Biochemist: Which surface of the target does this antibody Fv cover?

Structural biologist: A mostly helical patch, with neighbouring strands and loops, on a bacterial glyoxalase/bleomycin resistance protein/dioxygenase. All structures and effects of swaps here are inferred from computer predictions, not measured.

Biochemist: I number sequentially along each chain, with HC for the heavy chain and LC for the light.

The target is: MIDQCSLHVTDLERSRSFYDAALGRLGIPTGRPERSGVHWAREGGEAFSINAVRPGHNGRQVREAHLAFVARSRPAVDAFHAAALRAGGRNDREPGLRPEYHPNYYAALVLDPDGHRIEAVCHVPD

The starting design is: VH: EVQLVQSGAEVKKPGSSVKVSCKASGGSFTKSGYSWVRQAPGQGLEWMGGIIPIIDDANYAQKFQGRVTITADESTSTAYMELSSLRSEDTAVYYCARLLGFEVLGIASWGQGTLVTVSS VL: NFMLTQPHSVSESPGKTVTISCTRSSGSIERGYVYWYQQRPGSAPTTVIYRYDKRPSGVPDRFSGSIDSSSNSASLTISGLKTEDEADYYCQSHDSSINHAVFGGGTKLTVL

Predicted structure:
Amino acid sequence: MIDQCSLHVTDLERSRSFYDAALGRLGIPTGRPERSGVHWAREGGEAFSINAVRPGHNGRQVREAHLAFVARSRPAVDAFHAAALRAGGRNDREPGLRPEYHPNYYAALVLDPDGHRIEAVCHVPD
Amino acid sequence: EVQLVQSGAEVKKPGSSVKVSCKASGGSFTKSGYSWVRQAPGQGLEWMGGIIPIIDDANYAQKFQGRVTITADESTSTAYMELSSLRSEDTAVYYCARLLGFEVLGIASWGQGTLVTVSS
Amino acid sequence: NFMLTQPHSVSESPGKTVTISCTRSSGSIERGYVYWYQQRPGSAPTTVIYRYDKRPSGVPDRFSGSIDSSSNSASLTISGLKTEDEADYYCQSHDSSINHAVFGGGTKLTVL
Repeated sequence: MIDQCSLHVTDLERSRSFYDAALGRLGIPTGRPERSGVHWAREGGEAFSINAVRPGHNGRQVREAHLAFVARSRPAVDAFHAAALRAGGRNDREPGLRPEYHPNYYAALVLDPDGHRIEAVCHVPD
Repeated sequence: EVQLVQSGAEVKKPGSSVKVSCKASGGSFTKSGYSWVRQAPGQGLEWMGGIIPIIDDANYAQKFQGRVTITADESTSTAYMELSSLRSEDTAVYYCARLLGFEVLGIASWGQGTLVTVSS
Repeated sequence: NFMLTQPHSVSESPGKTVTISCTRSSGSIERGYVYWYQQRPGSAPTTVIYRYDKRPSGVPDRFSGSIDSSSNSASLTISGLKTEDEADYYCQSHDSSINHAVFGGGTKLTVL
């Protein structure tokens, strides 16, 4: 469905370190540097990138984003949350079931170094 | 409430190593981090390092870097601390401690302590 | 890196109130939560205050914690002192830049 998504960040190396740690627990390979940013991809073409905020254009960027990444298991959601917090993220919601969405929705939420909400979610039954 | 039970007291010679175990029960082992804190006789508490078992991430105080190894075994819900090249000033009670979570190093619960005596 | 400084000892009579200070040497006291641990003679420490001012279940409400940004310090206050409160008290904070725990030197509380 979505081919590619990107976020602007205020400190590229800080955010690269955060996303490498967090997304690595979801089986996503280490990010690759590209022109003005860093790029993560799974096999199959879906991609995520970060780019440095351009000087003088801060007022036109998304202030808060909410992105959810698919996790293959509930332990991967737990590890994502721990790794993200260790790497400079902040807790938004501890790993757990969210039955208001569906009975097997198991997710964790963190804030990245710029306050973007990053979620890992597993839909597989226990 | 999570309970932490440590291995028994040990007497060691200088230059040897000691490995102290800390078994957690009554809660999920992987939902928290663990620290090791020591206390020499008549002295205060000294942080040695810790581990986050779910991501196998260990971190050490600079003073102990190169001499301490902290590990965890999820299958037995046990954390370990190994201290090598022992000296008489390493005589202390060694505590394991379960953290309140992942984002801070605040301690929720303490083990009973393990006395390690280093003497010739 | 920072240090946490506590008085070496304090004493007070039963029924009175005592305050134990914990002063951070650099960076704001607000940049890392403060925890307080009680250690009775011959025993392991126990947590009496977490995250500046919260009490774990089972800790009496006569134990309270606070911070003062102007003096860059945290305080443990024990009211209605009892003889069983005689113990060593340690403050602890977190240096997030290096992910290390930092302990204060400890305060011996004597209840006379």

What does the swap LC H94R do?

Structural biologist: LC H94, in CDR-L3, has no consistent contact with the target. Computed binding goes up sharply, and this mutant becomes the working design. The arginine has no settled partner in this model either, so the contacts don't explain the gain.

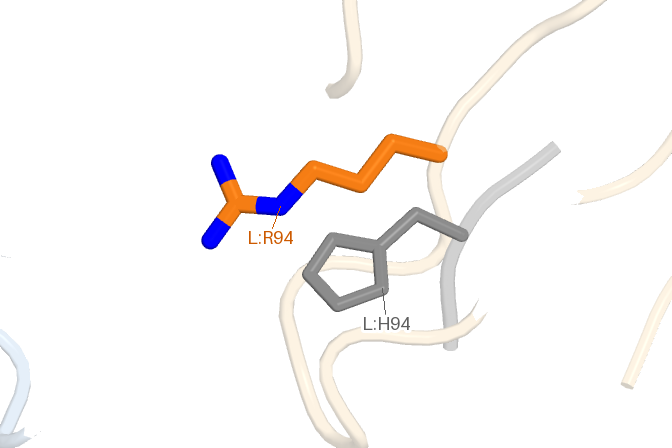
LC H94R, with the old side chain gray and the new one orange; target residues, blue in close-ups, are too distant to appear here. These views use one predicted model apiece and draw its polar contacts as dashes; the text goes by what most predictions agree on, which may be fewer bonds.

Biochemist: And HC I54Y + LC N99Y on top of that?

Structural biologist: HC I54, in CDR-H2, rests on target A79, while LC N99, in CDR-L3, grazes target R86. The modelled interface deteriorates badly, so neither swap stays. No reliable pose emerges; the rings may be too bulky, but I can't single out either.

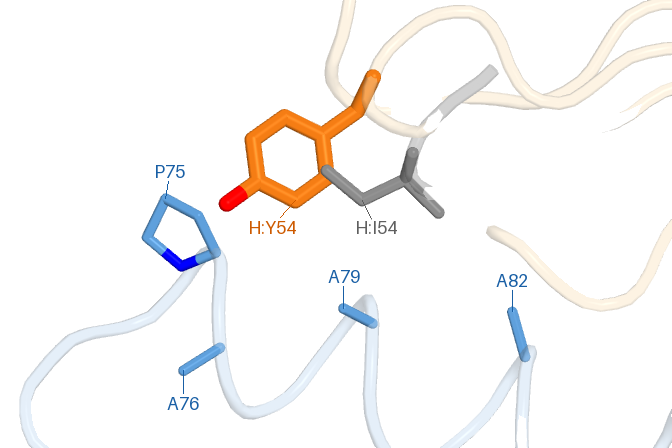
HC I54Y, with target P75, A76, A79 and A82.

Biochemist: What about HC I54L + I55M?

Structural biologist: HC I54 touches target A79. HC I55 lies against target R25, A79, A82 and A83, with a backbone hydrogen bond to R25. The mutant is predicted to bind more weakly and is dropped. Leucine adds target D78, but methionine keeps only A82 and A83. That loss, and LC R31 nearing the like-charged target R14, may outweigh new contacts from LC Y33.

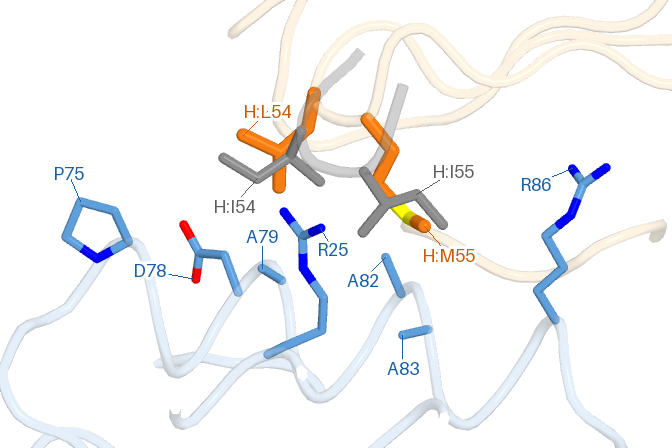
HC I54L + I55M, with target R25, D78, A79, A82 and A83.

Biochemist: How does HC I52L fare?

Structural biologist: HC I52, also in CDR-H2, only brushes target A82. The modelled interface improves, and leucine joins the working design. It packs against target A82 and R86, while HC D57 and LC N99 gain backbone-mediated hydrogen bonds with R86. Moving the side chain's branch point probably gives a better fit against the helix.

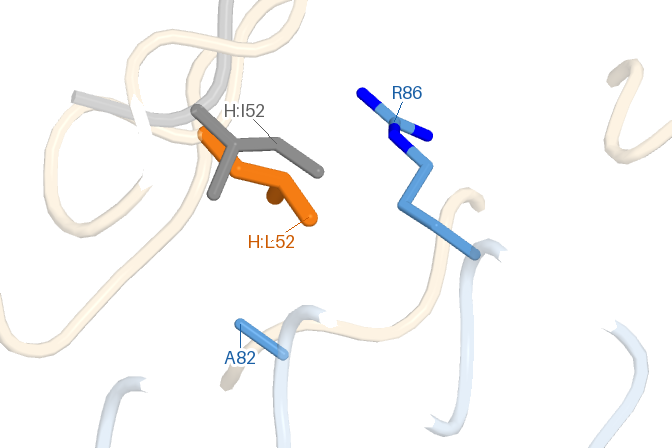
HC I52L, with target A82 and R86.

Biochemist: What happens with HC E103H + LC N99Y?

Structural biologist: HC E103, in CDR-H3, sits near another negative charge, target E94. LC N99 touches target R86 and hydrogen-bonds to its backbone. Computed binding goes down steeply, so both originals stay. Histidine bonds to target E94 and touches L85 and N91, which looks favorable, but tyrosine loses the backbone bond and HC L52 leaves target A82. Both mutants containing LC N99Y fare badly, though neither isolates it.

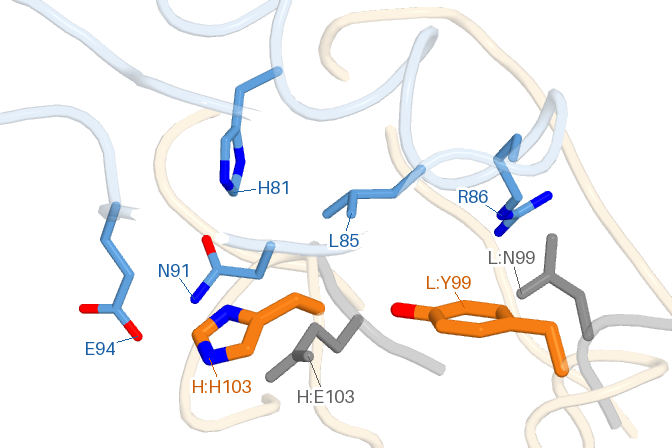
HC E103H + LC N99Y, with target L85, R86, N91 and E94.

Biochemist: And HC I55L?

Structural biologist: The isoleucine covers target R25, A79, A82 and A83. Leucine is predicted to destabilize the complex greatly and isn't kept. It touches the same residues, yet HC L52 loses target A82 and HC D57 loses its backbone bond with target R86. Isoleucine's shape may help seat the whole loop.

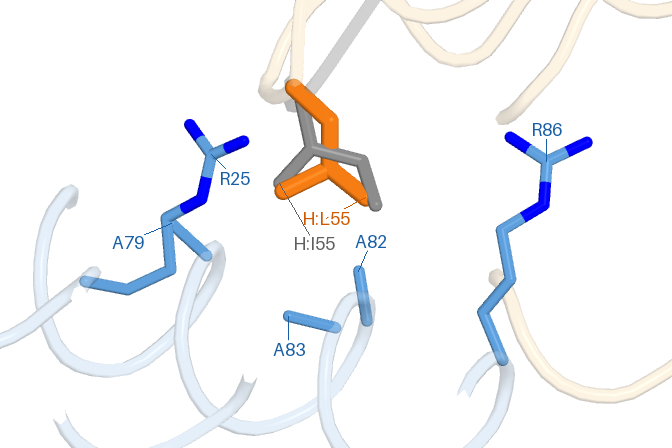
HC I55L, with target R25, A79, A82, A83 and R86.

Biochemist: What about the pair HC I55L + F102Y?

Structural biologist: HC I55 covers that same patch, and HC F102, in CDR-H3, lies against target D78, H81 and A82. The modelled interface deteriorates severely, leaving the working design unchanged. Both replacements keep their partners, and LC R94 gains a bond to the backbone of target G89. HC I55L alone could explain the drop, so tyrosine's effect is unclear.

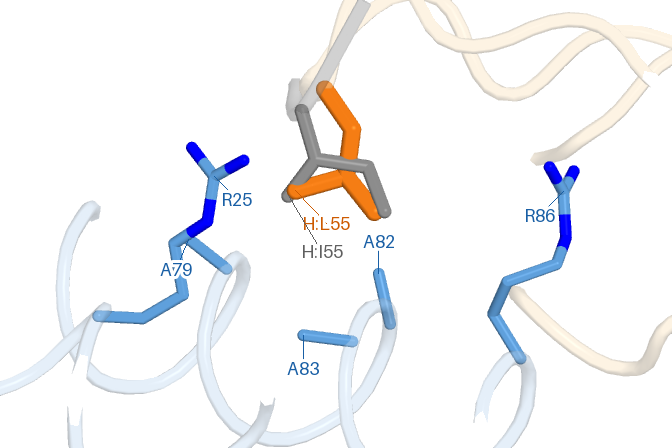
HC I55L in the paired mutant, with target R25, A79, A82, A83 and R86.

Biochemist: What comes of LC G32D + I98S?

Structural biologist: Neither LC G32 in CDR-L1 nor LC I98 in CDR-L3 holds a lasting contact. This mutant is predicted to bind more tightly, and both swaps carry forward. Serine makes a backbone hydrogen bond with target R86, and aspartate just reaches the oppositely charged target R90. LC E30 and Y33 also engage R90, and HC E103 bonds to target N91, though some other contacts with R86 disappear. The broader grip may explain the gain, but neither swap earns separate credit.

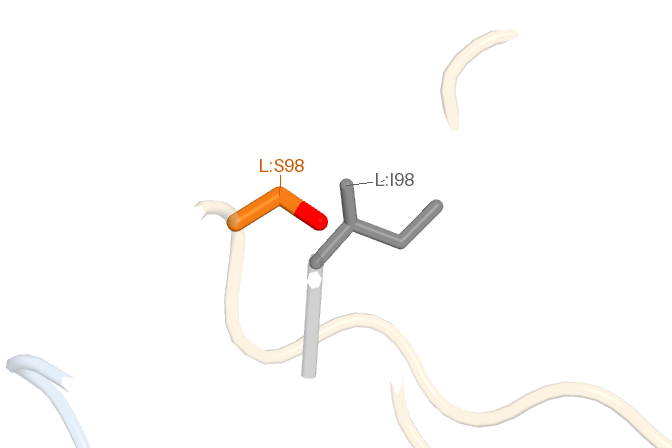
LC I98S, with no target residue near enough to draw.

Biochemist: And HC F102Q?

Structural biologist: The ring sits on target D78, H81 and A82. Computed binding goes down a long way, so phenylalanine stays. Glutamine retains only A82, and LC S98 loses its bond with target R86. A flexible polar side chain probably cannot replace the ring's broad packing surface.

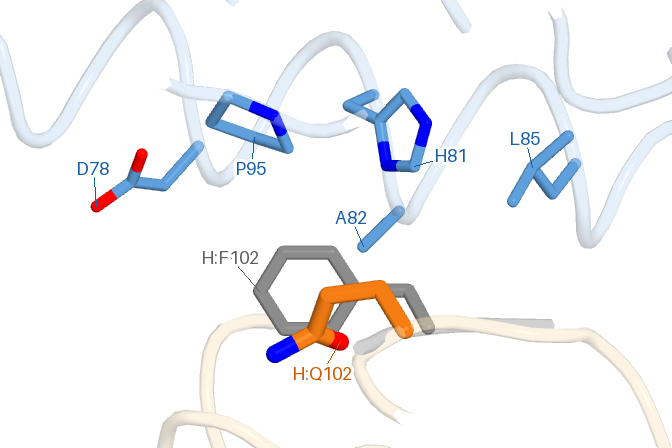
HC F102Q, with target D78, H81, A82, L85 and P95.

Biochemist: How about LC R94H + N99M?

Structural biologist: In the working design, LC R94 now hydrogen-bonds to the backbone of target L85 and G89 and rests on G88; LC N99 touches target R86. The pair is predicted to destabilize the complex strongly and is discarded. Methionine still touches R86, but histidine has no stable partner, and LC E30 and Y33 lose their hold on the target's R90–N91 stretch. Given the earlier gain from LC H94R alone, losing arginine's reach and hydrogen-bond donors is the likelier cause.

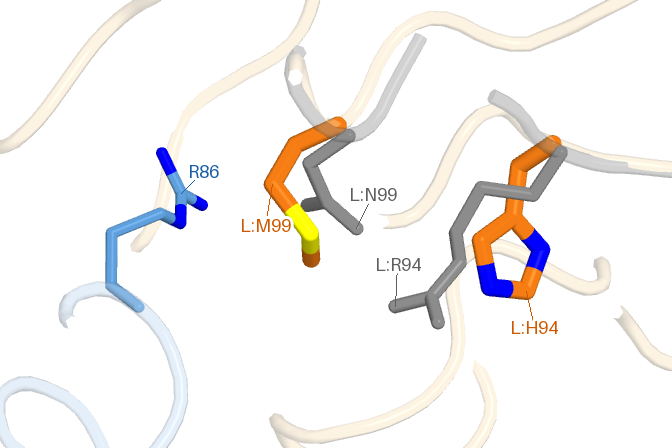
LC R94H + N99M, with the old binder laid onto the new pose beside target R86.

Biochemist: What does LC S96N do?

Structural biologist: This CDR-L3 serine skims target A87 and G88. The mutant is predicted to bind more weakly, so serine remains. Asparagine skims only G88, a difference too faint to explain the result.

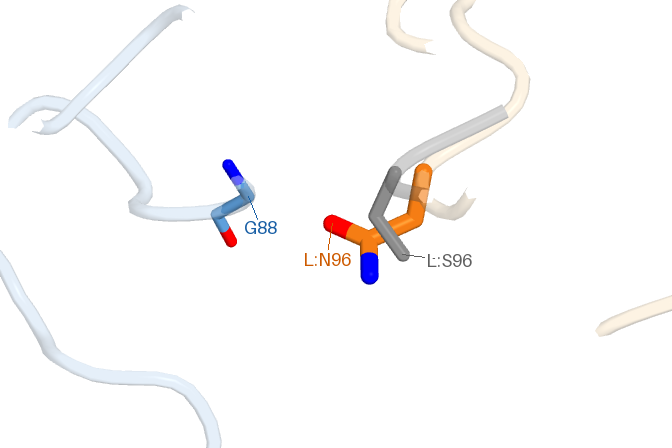
LC S96N, with target G88.

Biochemist: And LC D32E?

Structural biologist: The aspartate lightly touches target R90. Computed binding is about the same, and the working design keeps aspartate. Glutamate touches R90 just as lightly, while LC R31 gains a bond to the backbone of target P113. The acid's length seems to matter little.

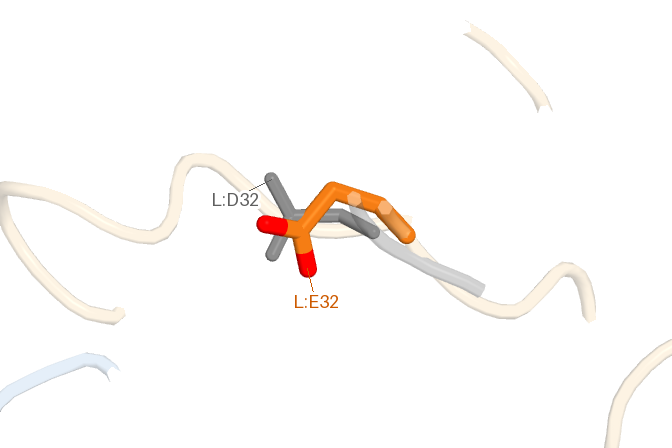
LC D32E, with no target residue close enough to show.

Biochemist: What about LC S98Y?

Structural biologist: The serine has its backbone hydrogen bond with target R86. The modelled interface deteriorates sharply, and the swap is rejected. Tyrosine loses that bond and finds no regular partner, much like the original isoleucine. Perhaps only a small residue lets this loop approach closely.

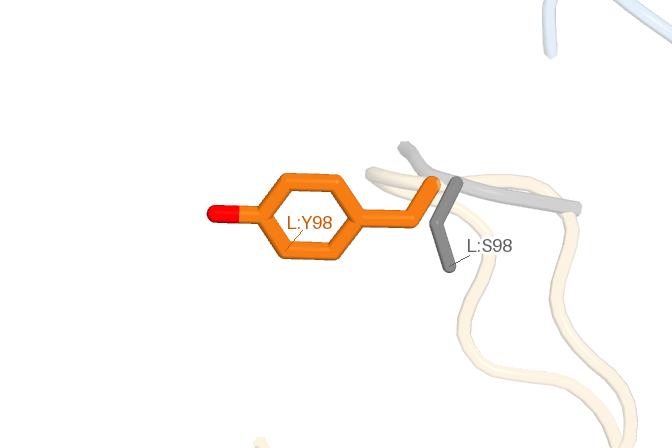
LC S98Y, with no target residue within drawing range.

Biochemist: And HC I55F?

Structural biologist: HC I55 still covers target R25, A79, A82 and A83. The mutant is predicted to bind far more weakly, so isoleucine stays. Phenylalanine keeps those partners and adds target R86, whose backbone LC N99 bonds to again. However, HC L52 loses target A82, and HC N59 and LC S98 lose contacts with R86. The ring probably displaces its neighbours.

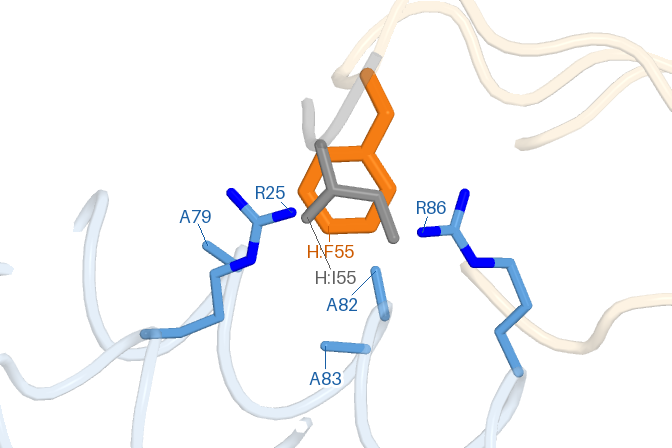
HC I55F, with target R25, A79, A82, A83 and R86.

Biochemist: Which design comes out best overall?

Structural biologist: The one carrying HC I52L and LC G32D + H94R + I98S. It is predicted to bind far more tightly than the start, with a confidently modelled interface.

Its sequence is: VH: EVQLVQSGAEVKKPGSSVKVSCKASGGSFTKSGYSWVRQAPGQGLEWMGGILPIIDDANYAQKFQGRVTITADESTSTAYMELSSLRSEDTAVYYCARLLGFEVLGIASWGQGTLVTVSS VL: NFMLTQPHSVSESPGKTVTISCTRSSGSIERDYVYWYQQRPGSAPTTVIYRYDKRPSGVPDRFSGSIDSSSNSASLTISGLKTEDEADYYCQSRDSSSNHAVFGGGTKLTVL

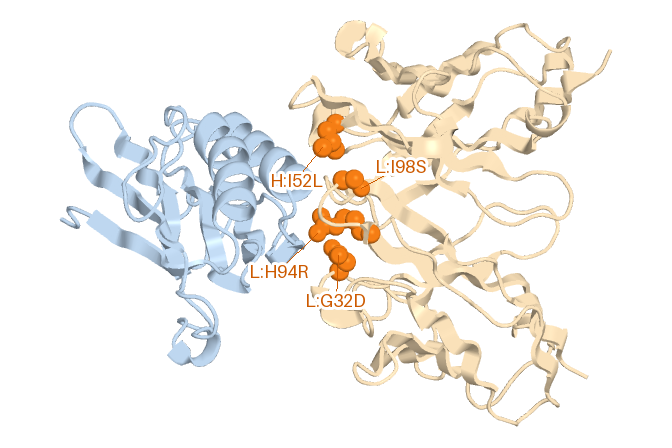
The final complex, with the target pale blue, the binder pale orange and side chains that differ from the start as orange spheres.

Biochemist: So what does this target want from a binder?

Structural biologist: The predictions favor closely fitted hydrophobic side chains on the target helix around A79 and A82: leucine at HC 52, isoleucine at HC 55 and probably HC 54, and phenylalanine at HC 102. Salt bridges surround them, from HC K31, HC D57 and LC R51 to target D78, R86 and E94 respectively. They also favor arginine at LC 94 to reach the target backbone, and serine at LC 96 and 98, with either acid tolerated at LC 32.

They argue against reshaping HC 55, even to leucine, trading the HC 102 ring for glutamine, or putting bulk at LC 98. Tyrosine at HC 54 or LC 99 is also suspect, though only on the evidence of paired swaps.